Designing a minibinder against ribosomal protein eS4

How do you hold on to a patch of protein that is greasy in the middle and charged around the edges? That is the problem posed by our target, the small ribosomal subunit protein eS4 from Rhabditida. Its site is mostly β-strand, with isoleucine, leucine and phenylalanine side chains exposed, a loop running alongside, and lysine, arginine and glutamate close by. A binder has to cover the grease without burying a charge that has no partner. Structures and outcomes here are all computed, not measured: a model predicts each interface, and the binding changes come from scoring it.

Target sequence: MVAAQPNATPCIRPCLAPHQGRRQGRTEFRFPAGFMDVITIEKTNETFRLLYDVKGRFTIHRITKQEGQFKLLKVVKTAVGAKGIPYLTTHDNRTIRYPDPHIKRDDTIVFDLVNNKITDYVKFDAGNLCMITGGRNMGRVGIVGHRERHPGSFDIVHIKDAVGNTFATRLNNVFIIGKGNNALVSLPSGKGIKLSIAEKRDKRLAAMTKA
Starting binder, 94 residues: GRYRIIFRRDDRDDRRLRRLFRELRRFFRRDDRRGDRVVIIDIDDDGTVTVEFIDRRDGFRETFVFEADDDPEVFLEILLVMLNFFERQLRRRR

A model of the two together, with the target as the first chain:
């Protein structure tokens, strides 16, 4: 009897340290190590994805095994290496050679963890769904809107969430997670919507009267 | 592990939770002569678990949130993942 299928690759391996050369520098992980990683517990056959909640804390979100076969990676750099070999670098410090040349910095790729290859990508464009990975709005989810270009400085991106609230953040905090309004990964409870204290109270009171 | 464990809001009258807390106390109850590491576990009334790992020497801390699972083995395995993550980050800082 075959006890279990071999797991292709547990995604909790100790990858992902950005090499800054020094552990003490102002090492600012724009994408803290582990974001978007798939966690597989073989003993219980459970699969999870590491995401953020709207308070900016890591949340360990249960996903299906099928969803656990890929993760989303933000492209942080595209370049041409020695010998003219094109490559891109991702937020978890992967280097992928010979990528589709249409894939640019700030795009999101769908990375197959079983076959170690890019299977799809989503452009950074207005209208696409994103999660915020830094700053005051960390963990919030919404649709990318207007982008303010600031040559020599930080571009600002305006985001509109599903309840209509808008906020702004730096481009480096924006992680595209979907094509249009269609998320490519399942989202934690609340789906990245940050409610005010009054909105939370009203929702709680409505739930109590639903008897 | 080598962690002092602190439970916040740990007083559900659920036999499963009491059993889980005993296992967690055994898992983390090790003599740590340095005493610099703390794990704080808070289980909310709606089943939301907040776990904070703290290394007091370096001032480094990390907070994780997940939904409680009825199976203590799943809960413990999730804690092991979080612990390994935290300890890898500590090693990189040292």
């Amino acid at each position: 009897m075959v006890a279990a299928q071999p797991n292709a690759t547990p995604c909790i391996r100790p990858c992902l340290a950005p090499h800054q050369g020094r552990r003490q520098g102002r090492t600012e992980f724009r994408f803290p190590a582990g974001f978007m990683d798939v966690i597989t517990i073989e003993k219980t056959n459970e699969t999870f994805r590491l995401l953020y909640d709207v308070k900016g804390r890591f949340t360990i979100h249960r996903i299906t095994k099928q969803e656990g076969q890929f993760k989303l990676l933000k492209v942080v750099k595209t370049a041409v290496g020695a010998k003219g070999i094109p490559y891109l670098t991702t937020h978890d410090n992967r280097t992928i050679r010979y990528p589709d040349p249409h894939i640019k910095r700030d795009d999101t790729i769908v990375f197959d963890l079983v076959n170690n290859k890019i299977t799809d990508y989503v452009k950074f464009d207005a209208g696409n769904l994103c999660m915020i990975t830094g700053g005051r709005n960390m963990g919030r989810v919404g649709i990318v809107g207007h982008r303010e270009r600031h040559p020599g400085s930080f571009d600002i991106v305006h985001i509109k969430d599903a309840v209509g609230n808008t906020f702004a953040t730096r481009l480096n905090n924006v992680f595209i997670i979907g094509k249009g309004n269609n998320a490519l990964v399942s989202l934690p409870s609340g789906k990245g919507i940050k409610l005010s204290i009054a909105e939370k109270r009203d929702k709680r009171l409505a739930a109590m009267t639903k008897a | 592990g080598r962690y002092r464990i602190i439970f916040r809001r740990d007083d559900r009258d659920d036999r499963r939770l009491r059993r889980l807390f005993r296992e967690l106390r055994r898992f983390f109850r090790r003599d740590d002569r340095r005493g610099d590491r703390v794990v704080i576990i808070d289980i909310d009334d709606d089943g939301t678990v907040t776990v904070e790992f703290i290394d007091r020497r370096d001032g480094f801390r990390e907070t994780f949130v997940f939904e409680a699972d009825d199976d203590p083995e799943v809960f413990l395995e999730i804690l092991l993942v979080m612990l390994n993550f935290f300890e890898r980050q500590l090693r990189r800082r040292r």

The binder meets the target with two elements. Strand 4 runs along the target strand that holds Phe58 and Ile60, pairing backbone to backbone, while helix 2 lies over the apolar patch. Each variant is compared with the incumbent, the best design so far.

The first variant changes phenylalanine 85 to valine. This helix 2 residue sits against Ala33 and Phe58 of the target. The variant is a better predicted binder and becomes the incumbent. Val85 keeps both contacts and adds Leu50, and the binder's Phe64 now reaches Leu50 too, although Val81 loses Ile12. The pose moves, so perhaps the smaller side chain lets the helix settle differently.

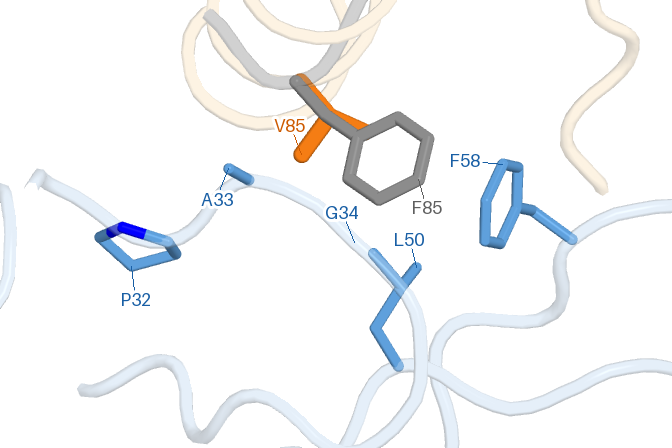
Phenylalanine 85 to valine, with the old side chain gray, the new one orange and the target's Pro32, Ala33, Gly34, Leu50 and Phe58 in blue. Throughout, dashed lines are the polar contacts of just the one model drawn; only those that persist from model to model count as bonds in the text.

Next come three changes together: isoleucine 5 to leucine, threonine 63 to valine and glutamate 77 to isoleucine. Residue 5, on strand 1, has no steady target contact. Thr63, on strand 4, lies against Arg57 and pairs its backbone with Phe58. Glu77, on helix 2, touches Leu16 and Ile41. Computed binding stays about level, and the incumbent remains. Val63 repeats the contacts of Thr63, and Ile77 touches Ile12 and Ile41, but Phe64 and Val85 both let go of Leu50. Those losses may offset whatever the added apolar surface brings.

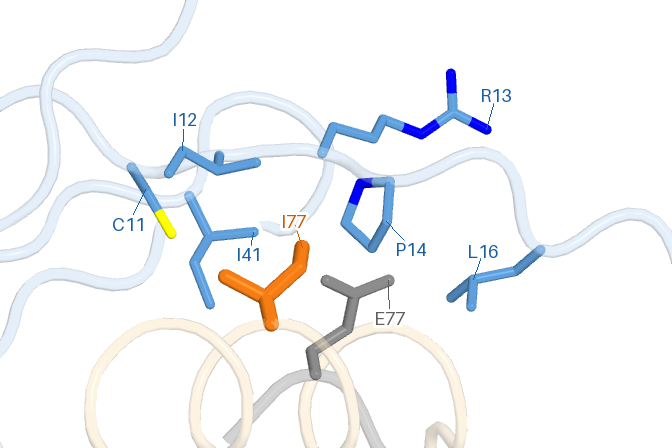
Glutamate 77 to isoleucine, near the target's Cys11, Ile12, Arg13, Pro14, Leu16 and Ile41.

Now alanine 68 to phenylalanine, in the loop between strand 4 and helix 2. The alanine touches nothing on the target. What would you guess for a large aromatic ring here? This variant is predicted to bind more tightly, and it is carried forward. Yet Phe68 has no steady target contact either, and Phe64 loses Leu50 as the pose shifts. The contacts don't explain the gain.

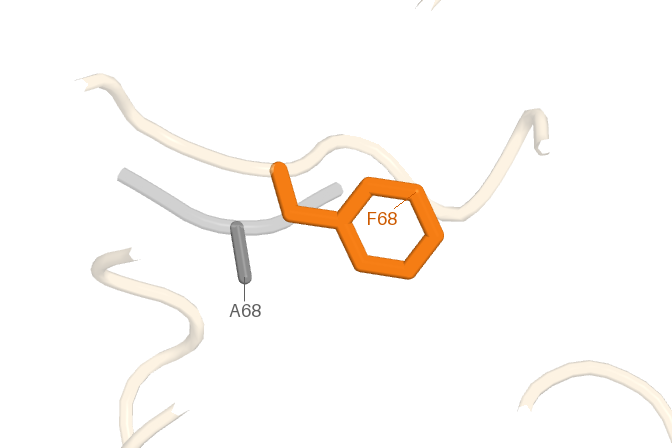
Alanine 68 to phenylalanine, with no target residue close enough to be drawn.

The following variant changes isoleucine 78 to leucine, in the middle of helix 2. In the incumbent, Ile78 touches only Phe48. Computed binding goes up, and the leucine stays. Leu78 reaches Ile39, Ile41, Phe48 and Ile60, Phe64 regains Leu50, and Val81 picks up Phe31. The two side chains are equally greasy and equal in size, so the likely advantage is shape: leucine's different branching seems to suit this patch.

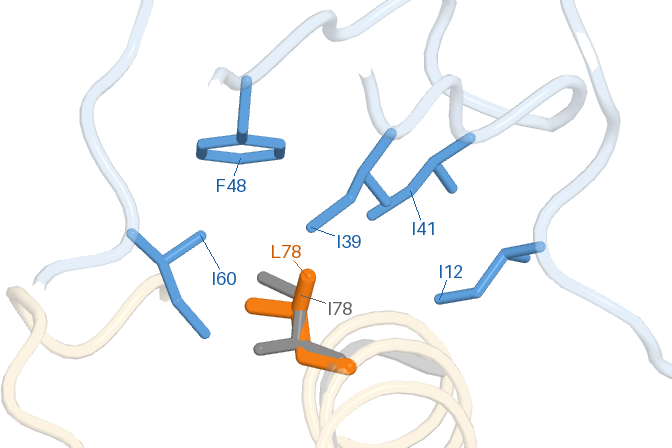
Isoleucine 78 to leucine, among the target's Ile12, Ile39, Ile41, Phe48 and Ile60.

Another trio: phenylalanine 64 to valine, glutamate 77 to aspartate and methionine 82 to tryptophan. Phe64 covers Leu50 and Phe58, Glu77 touches Ile41, and Met82 sits on Ile60. This one is a far poorer predicted binder, so the incumbent stands. The model no longer places the binder reliably, which leaves no new contacts to read. Losing an aromatic ring at 64 or adding a bulky one at 82 could each be to blame, but the trio can't tell us which.

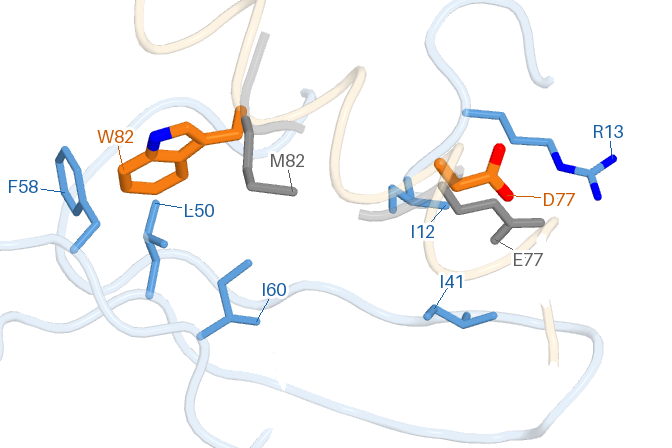
Glutamate 77 to aspartate and methionine 82 to tryptophan, laid onto the earlier design's pose, with the target's Ile12, Arg13, Ile41, Leu50, Phe58 and Ile60.

Arginine 30 to asparagine takes us to a loop away from the target, where the arginine has no steady contact. Predicted binding hardly changes, and the arginine stays. Asn30 touches nothing either. Val81 loses Phe31, apparently at little cost. A position this remote probably has little direct say in binding.

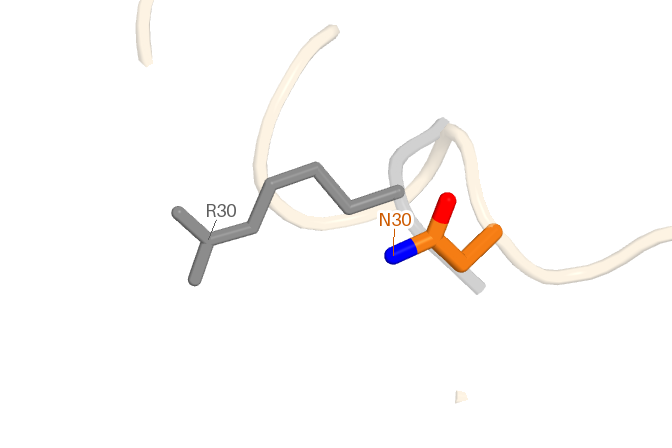
Arginine 30 to asparagine, with no target residue close enough to be drawn.

Back on strand 4, phenylalanine 66 to aspartate. Phe66 rests on Ile60. The change is predicted to impair binding severely, and we return to the incumbent. Asp66 still lies against Ile60, but Phe64 loses Leu50 and Leu78 loses Ile39. The plain inference is that a negative charge is a poor neighbor for an isoleucine that had an aromatic ring over it.

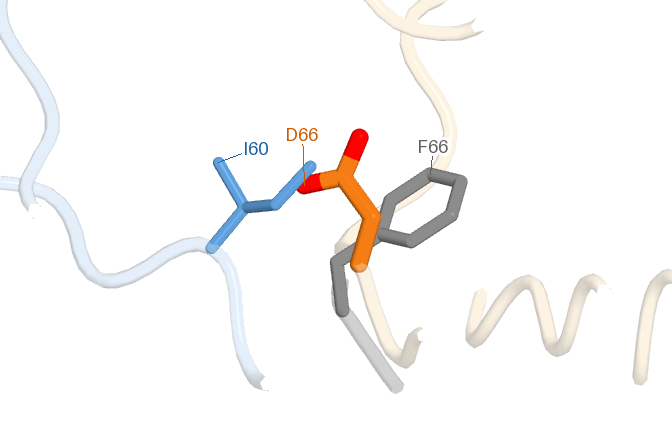
Phenylalanine 66 to aspartate, beside the target's Ile60.

Threonine 63 to valine now comes on its own. The threonine lies along Arg57 and pairs its backbone with Phe58. Computed binding is about the same, so the threonine is kept. Val63 makes the same contacts, even though the pose shifts. Since the hydrogen bonding here is between backbones, either side chain can allow it.

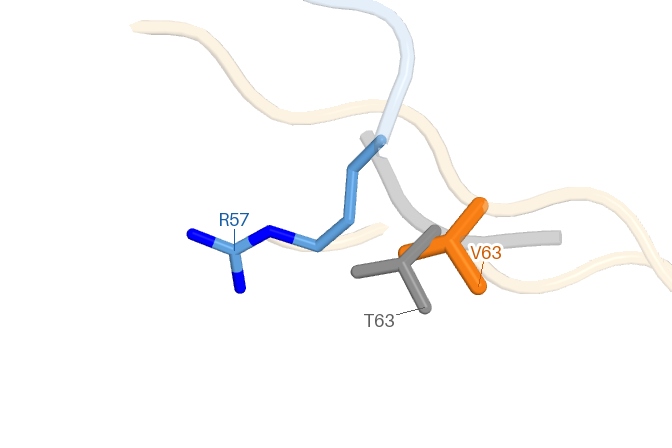
Threonine 63 to valine, beside the target's Arg57.

Further along helix 2, arginine 88 changes to asparagine. Arg88 lies against Ala33. The variant is predicted to bind about as well as the incumbent, which keeps its place. The shorter Asn88 has only a marginal contact with Ala33, so the arginine's reach probably contributes little.

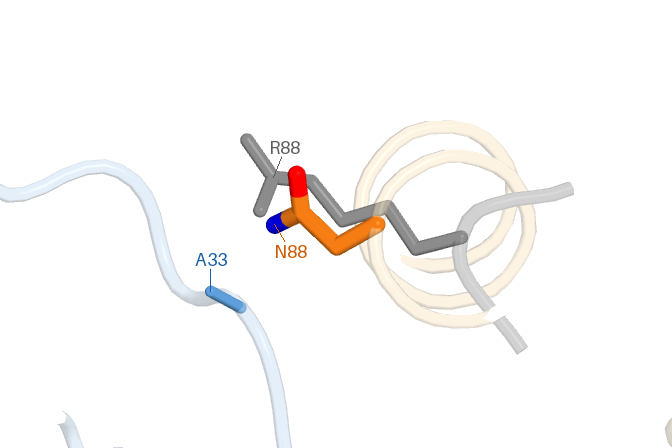
Arginine 88 to asparagine, near the target's Ala33.

Three changes again: valine 65 to isoleucine, glutamate 73 to arginine and leucine 78 to lysine. Val65 touches Arg57 and bonds through its backbone to Phe58, Thr59 and Ile60. Glu73 forms a salt bridge with Lys43. Leu78 covers Ile39, Ile41, Phe48 and Ile60. Computed binding drops sharply, and the variant is set aside. Ile65 keeps its backbone bonds and gains Thr59, but Arg73 loses Lys43, and Lys78 keeps only Ile41 and Phe48 while sitting near the like charge of Arg62. Misplaced positive charge is the likely trouble, though these results can't divide the blame.

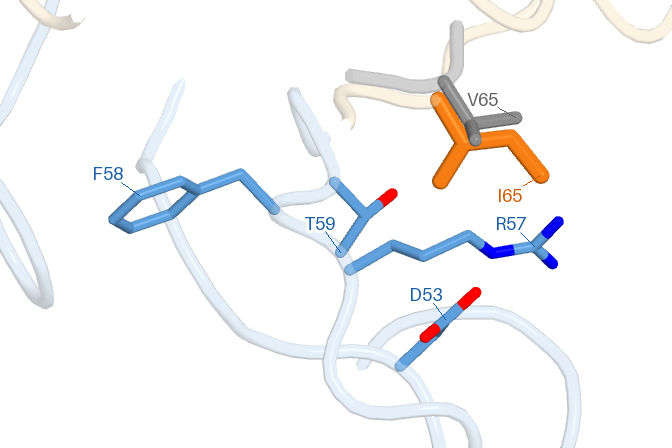
Valine 65 to isoleucine, near the target's Asp53, Arg57, Phe58 and Thr59.

The next variant combines aspartate 32 to glycine, threonine 63 to valine and glutamate 77 to threonine. Asp32 is in a loop with no steady target contact, Thr63 has its usual place by Arg57 and Phe58, and Glu77 touches Ile41. There is no clear change in predicted binding, and the incumbent holds. Gly32 makes no contact, Val63 matches Thr63, and Thr77 touches Ile12 as well as Ile41. The edge of the patch at 77 seems to accept a small, uncharged side chain.

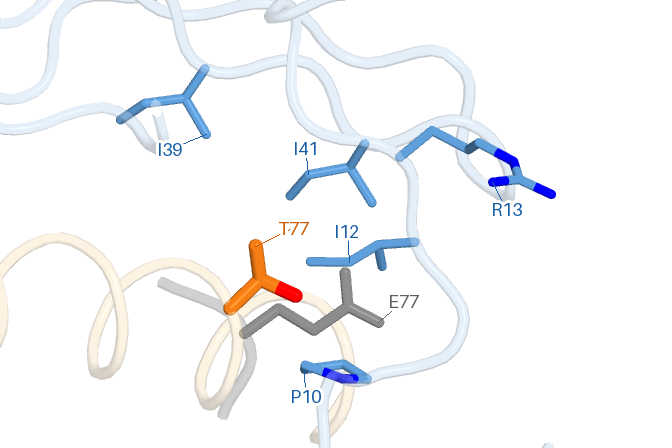
Glutamate 77 to threonine, near the target's Pro10, Ile12, Arg13, Ile39 and Ile41.

Arginine 15 to proline is a change in helix 1, at a residue with no steady target contact. Proline is often awkward in a helix, so it is worth a guess. The computed result is level with the incumbent, which stays. Pro15 touches nothing on the target, and Val74 loses Ile41 as the pose shifts. Distance from the interface may explain the small effect.

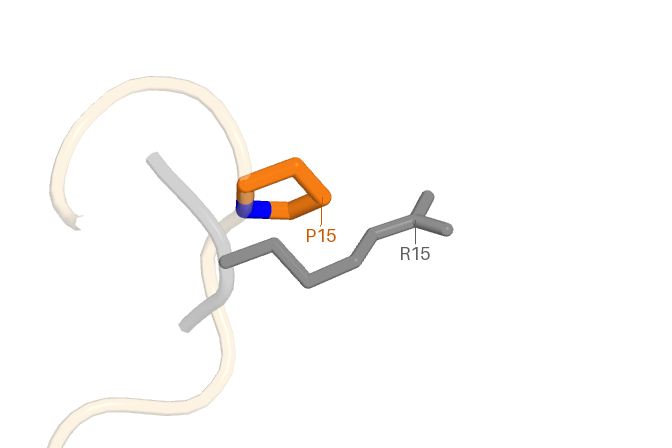
Arginine 15 to proline, with no target residue close enough to be drawn.

Now glycine 59 to arginine, aspartate 69 to threonine and leucine 83 to isoleucine. Gly59 and Leu83 have no steady target contact, while Asp69 sits close to Glu46, negative beside negative. Together the changes are predicted to improve binding, and all three are carried forward. None of the new residues has a steady contact, but the binder's Glu67 gains a salt bridge with Arg62, while Leu78 loses Ile39. Relief of the repulsion at Glu46 is a reasonable guess, but no variant isolates it.

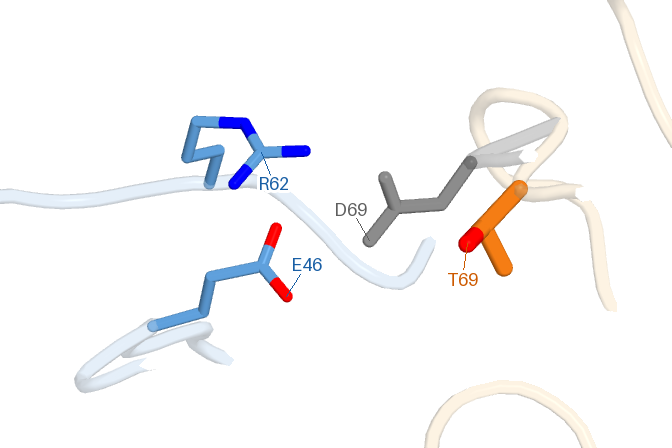
Aspartate 69 to threonine, near the target's Glu46 and Arg62.

On this new incumbent we see isoleucine 5 to leucine, threonine 63 to valine and glutamate 77 to threonine. Residue 5 still touches nothing, Thr63 keeps to Arg57 and Phe58, and Glu77 touches Ile12 and Ile41. Predicted binding is about equal, so nothing is carried forward. Leu5 makes no contact and Val63 repeats the old ones, while Thr77 trades Ile12 for Pro10. Val74 gains Thr44 and Leu78 regains Ile39, but Asp71 loses its salt bridge with Lys43. Gains and losses may simply cancel.

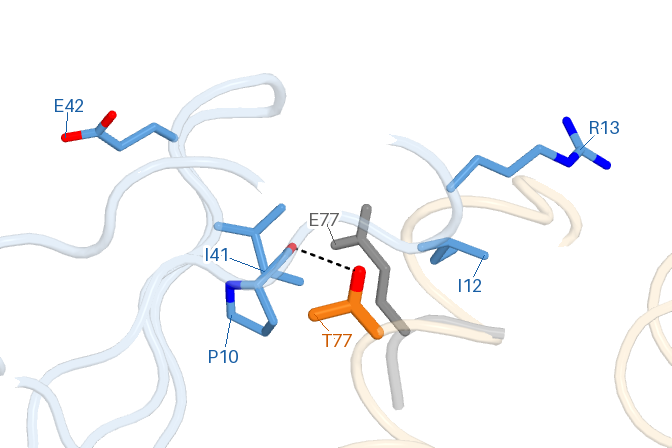
Glutamate 77 to threonine, near the target's Pro10, Ile12, Arg13, Ile41 and Glu42.

Threonine 63 to valine returns alone, on the same incumbent. The threonine again has Arg57 beside it and Phe58 across the backbone pairing. The computed difference is negligible, and the threonine remains. Val63 reproduces those contacts, and only Glu77's touch on Ile12 goes. The backbone pairing appears to matter more here than the choice between these two side chains.

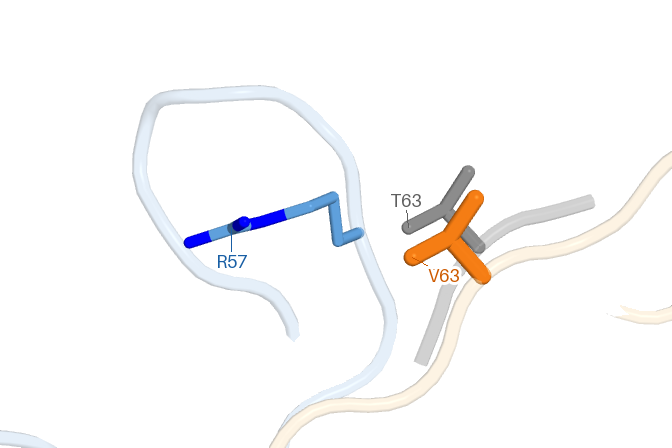
Threonine 63 to valine, beside the target's Arg57.

The overall best is therefore the incumbent carrying valine 85, phenylalanine 68, leucine 78, arginine 59, threonine 69 and isoleucine 83. It is a far better predicted binder than the starting design.

Final binder: GRYRIIFRRDDRDDRRLRRLFRELRRFFRRDDRRGDRVVIIDIDDDGTVTVEFIDRRDRFRETFVFEFTDDPEVFLELLLVMINVFERQLRRRR

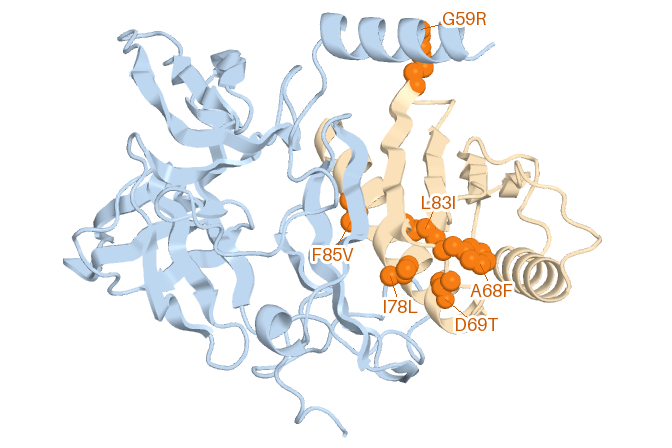
The whole final complex, target pale blue and binder pale orange, with the side chains that differ from the start as orange spheres.

So what does this target want from a binder? The predictions favor a strand that pairs with the backbone around Phe58 to Ile60, as residues 63 and 65 do. Position 63 accepts threonine or valine. Position 66 wants an aromatic side chain over Ile60, not an acid. Phe64 covers Phe58 and looks worth keeping, though its replacement was tried only in company.

From the helix, the predictions favor leucine at 78, over Phe48 and Ile60, and valine rather than phenylalanine at 85, against Ala33 and Phe58. Lysine at 78 appears only in a trio that fares badly, so it is a suspect, not a proven fault. Val81 and Met82 add apolar cover over Phe31, Pro32, Ile39 and Ile60, and Asn84 bonds through its side chain to the backbone of Pro32. Position 77, at the edge, tolerates glutamate, isoleucine or threonine in the mixtures tried.

Around the rim, match charges: acids at 71 and 73 face Lys43, and Glu67 faces Arg62. Avoid an acid beside Glu46 and extra positive charge near Lys43 or Arg62, remembering that these lessons come from combined changes. And leave room for surprise: phenylalanine 68 helps in the predictions without touching the target at all.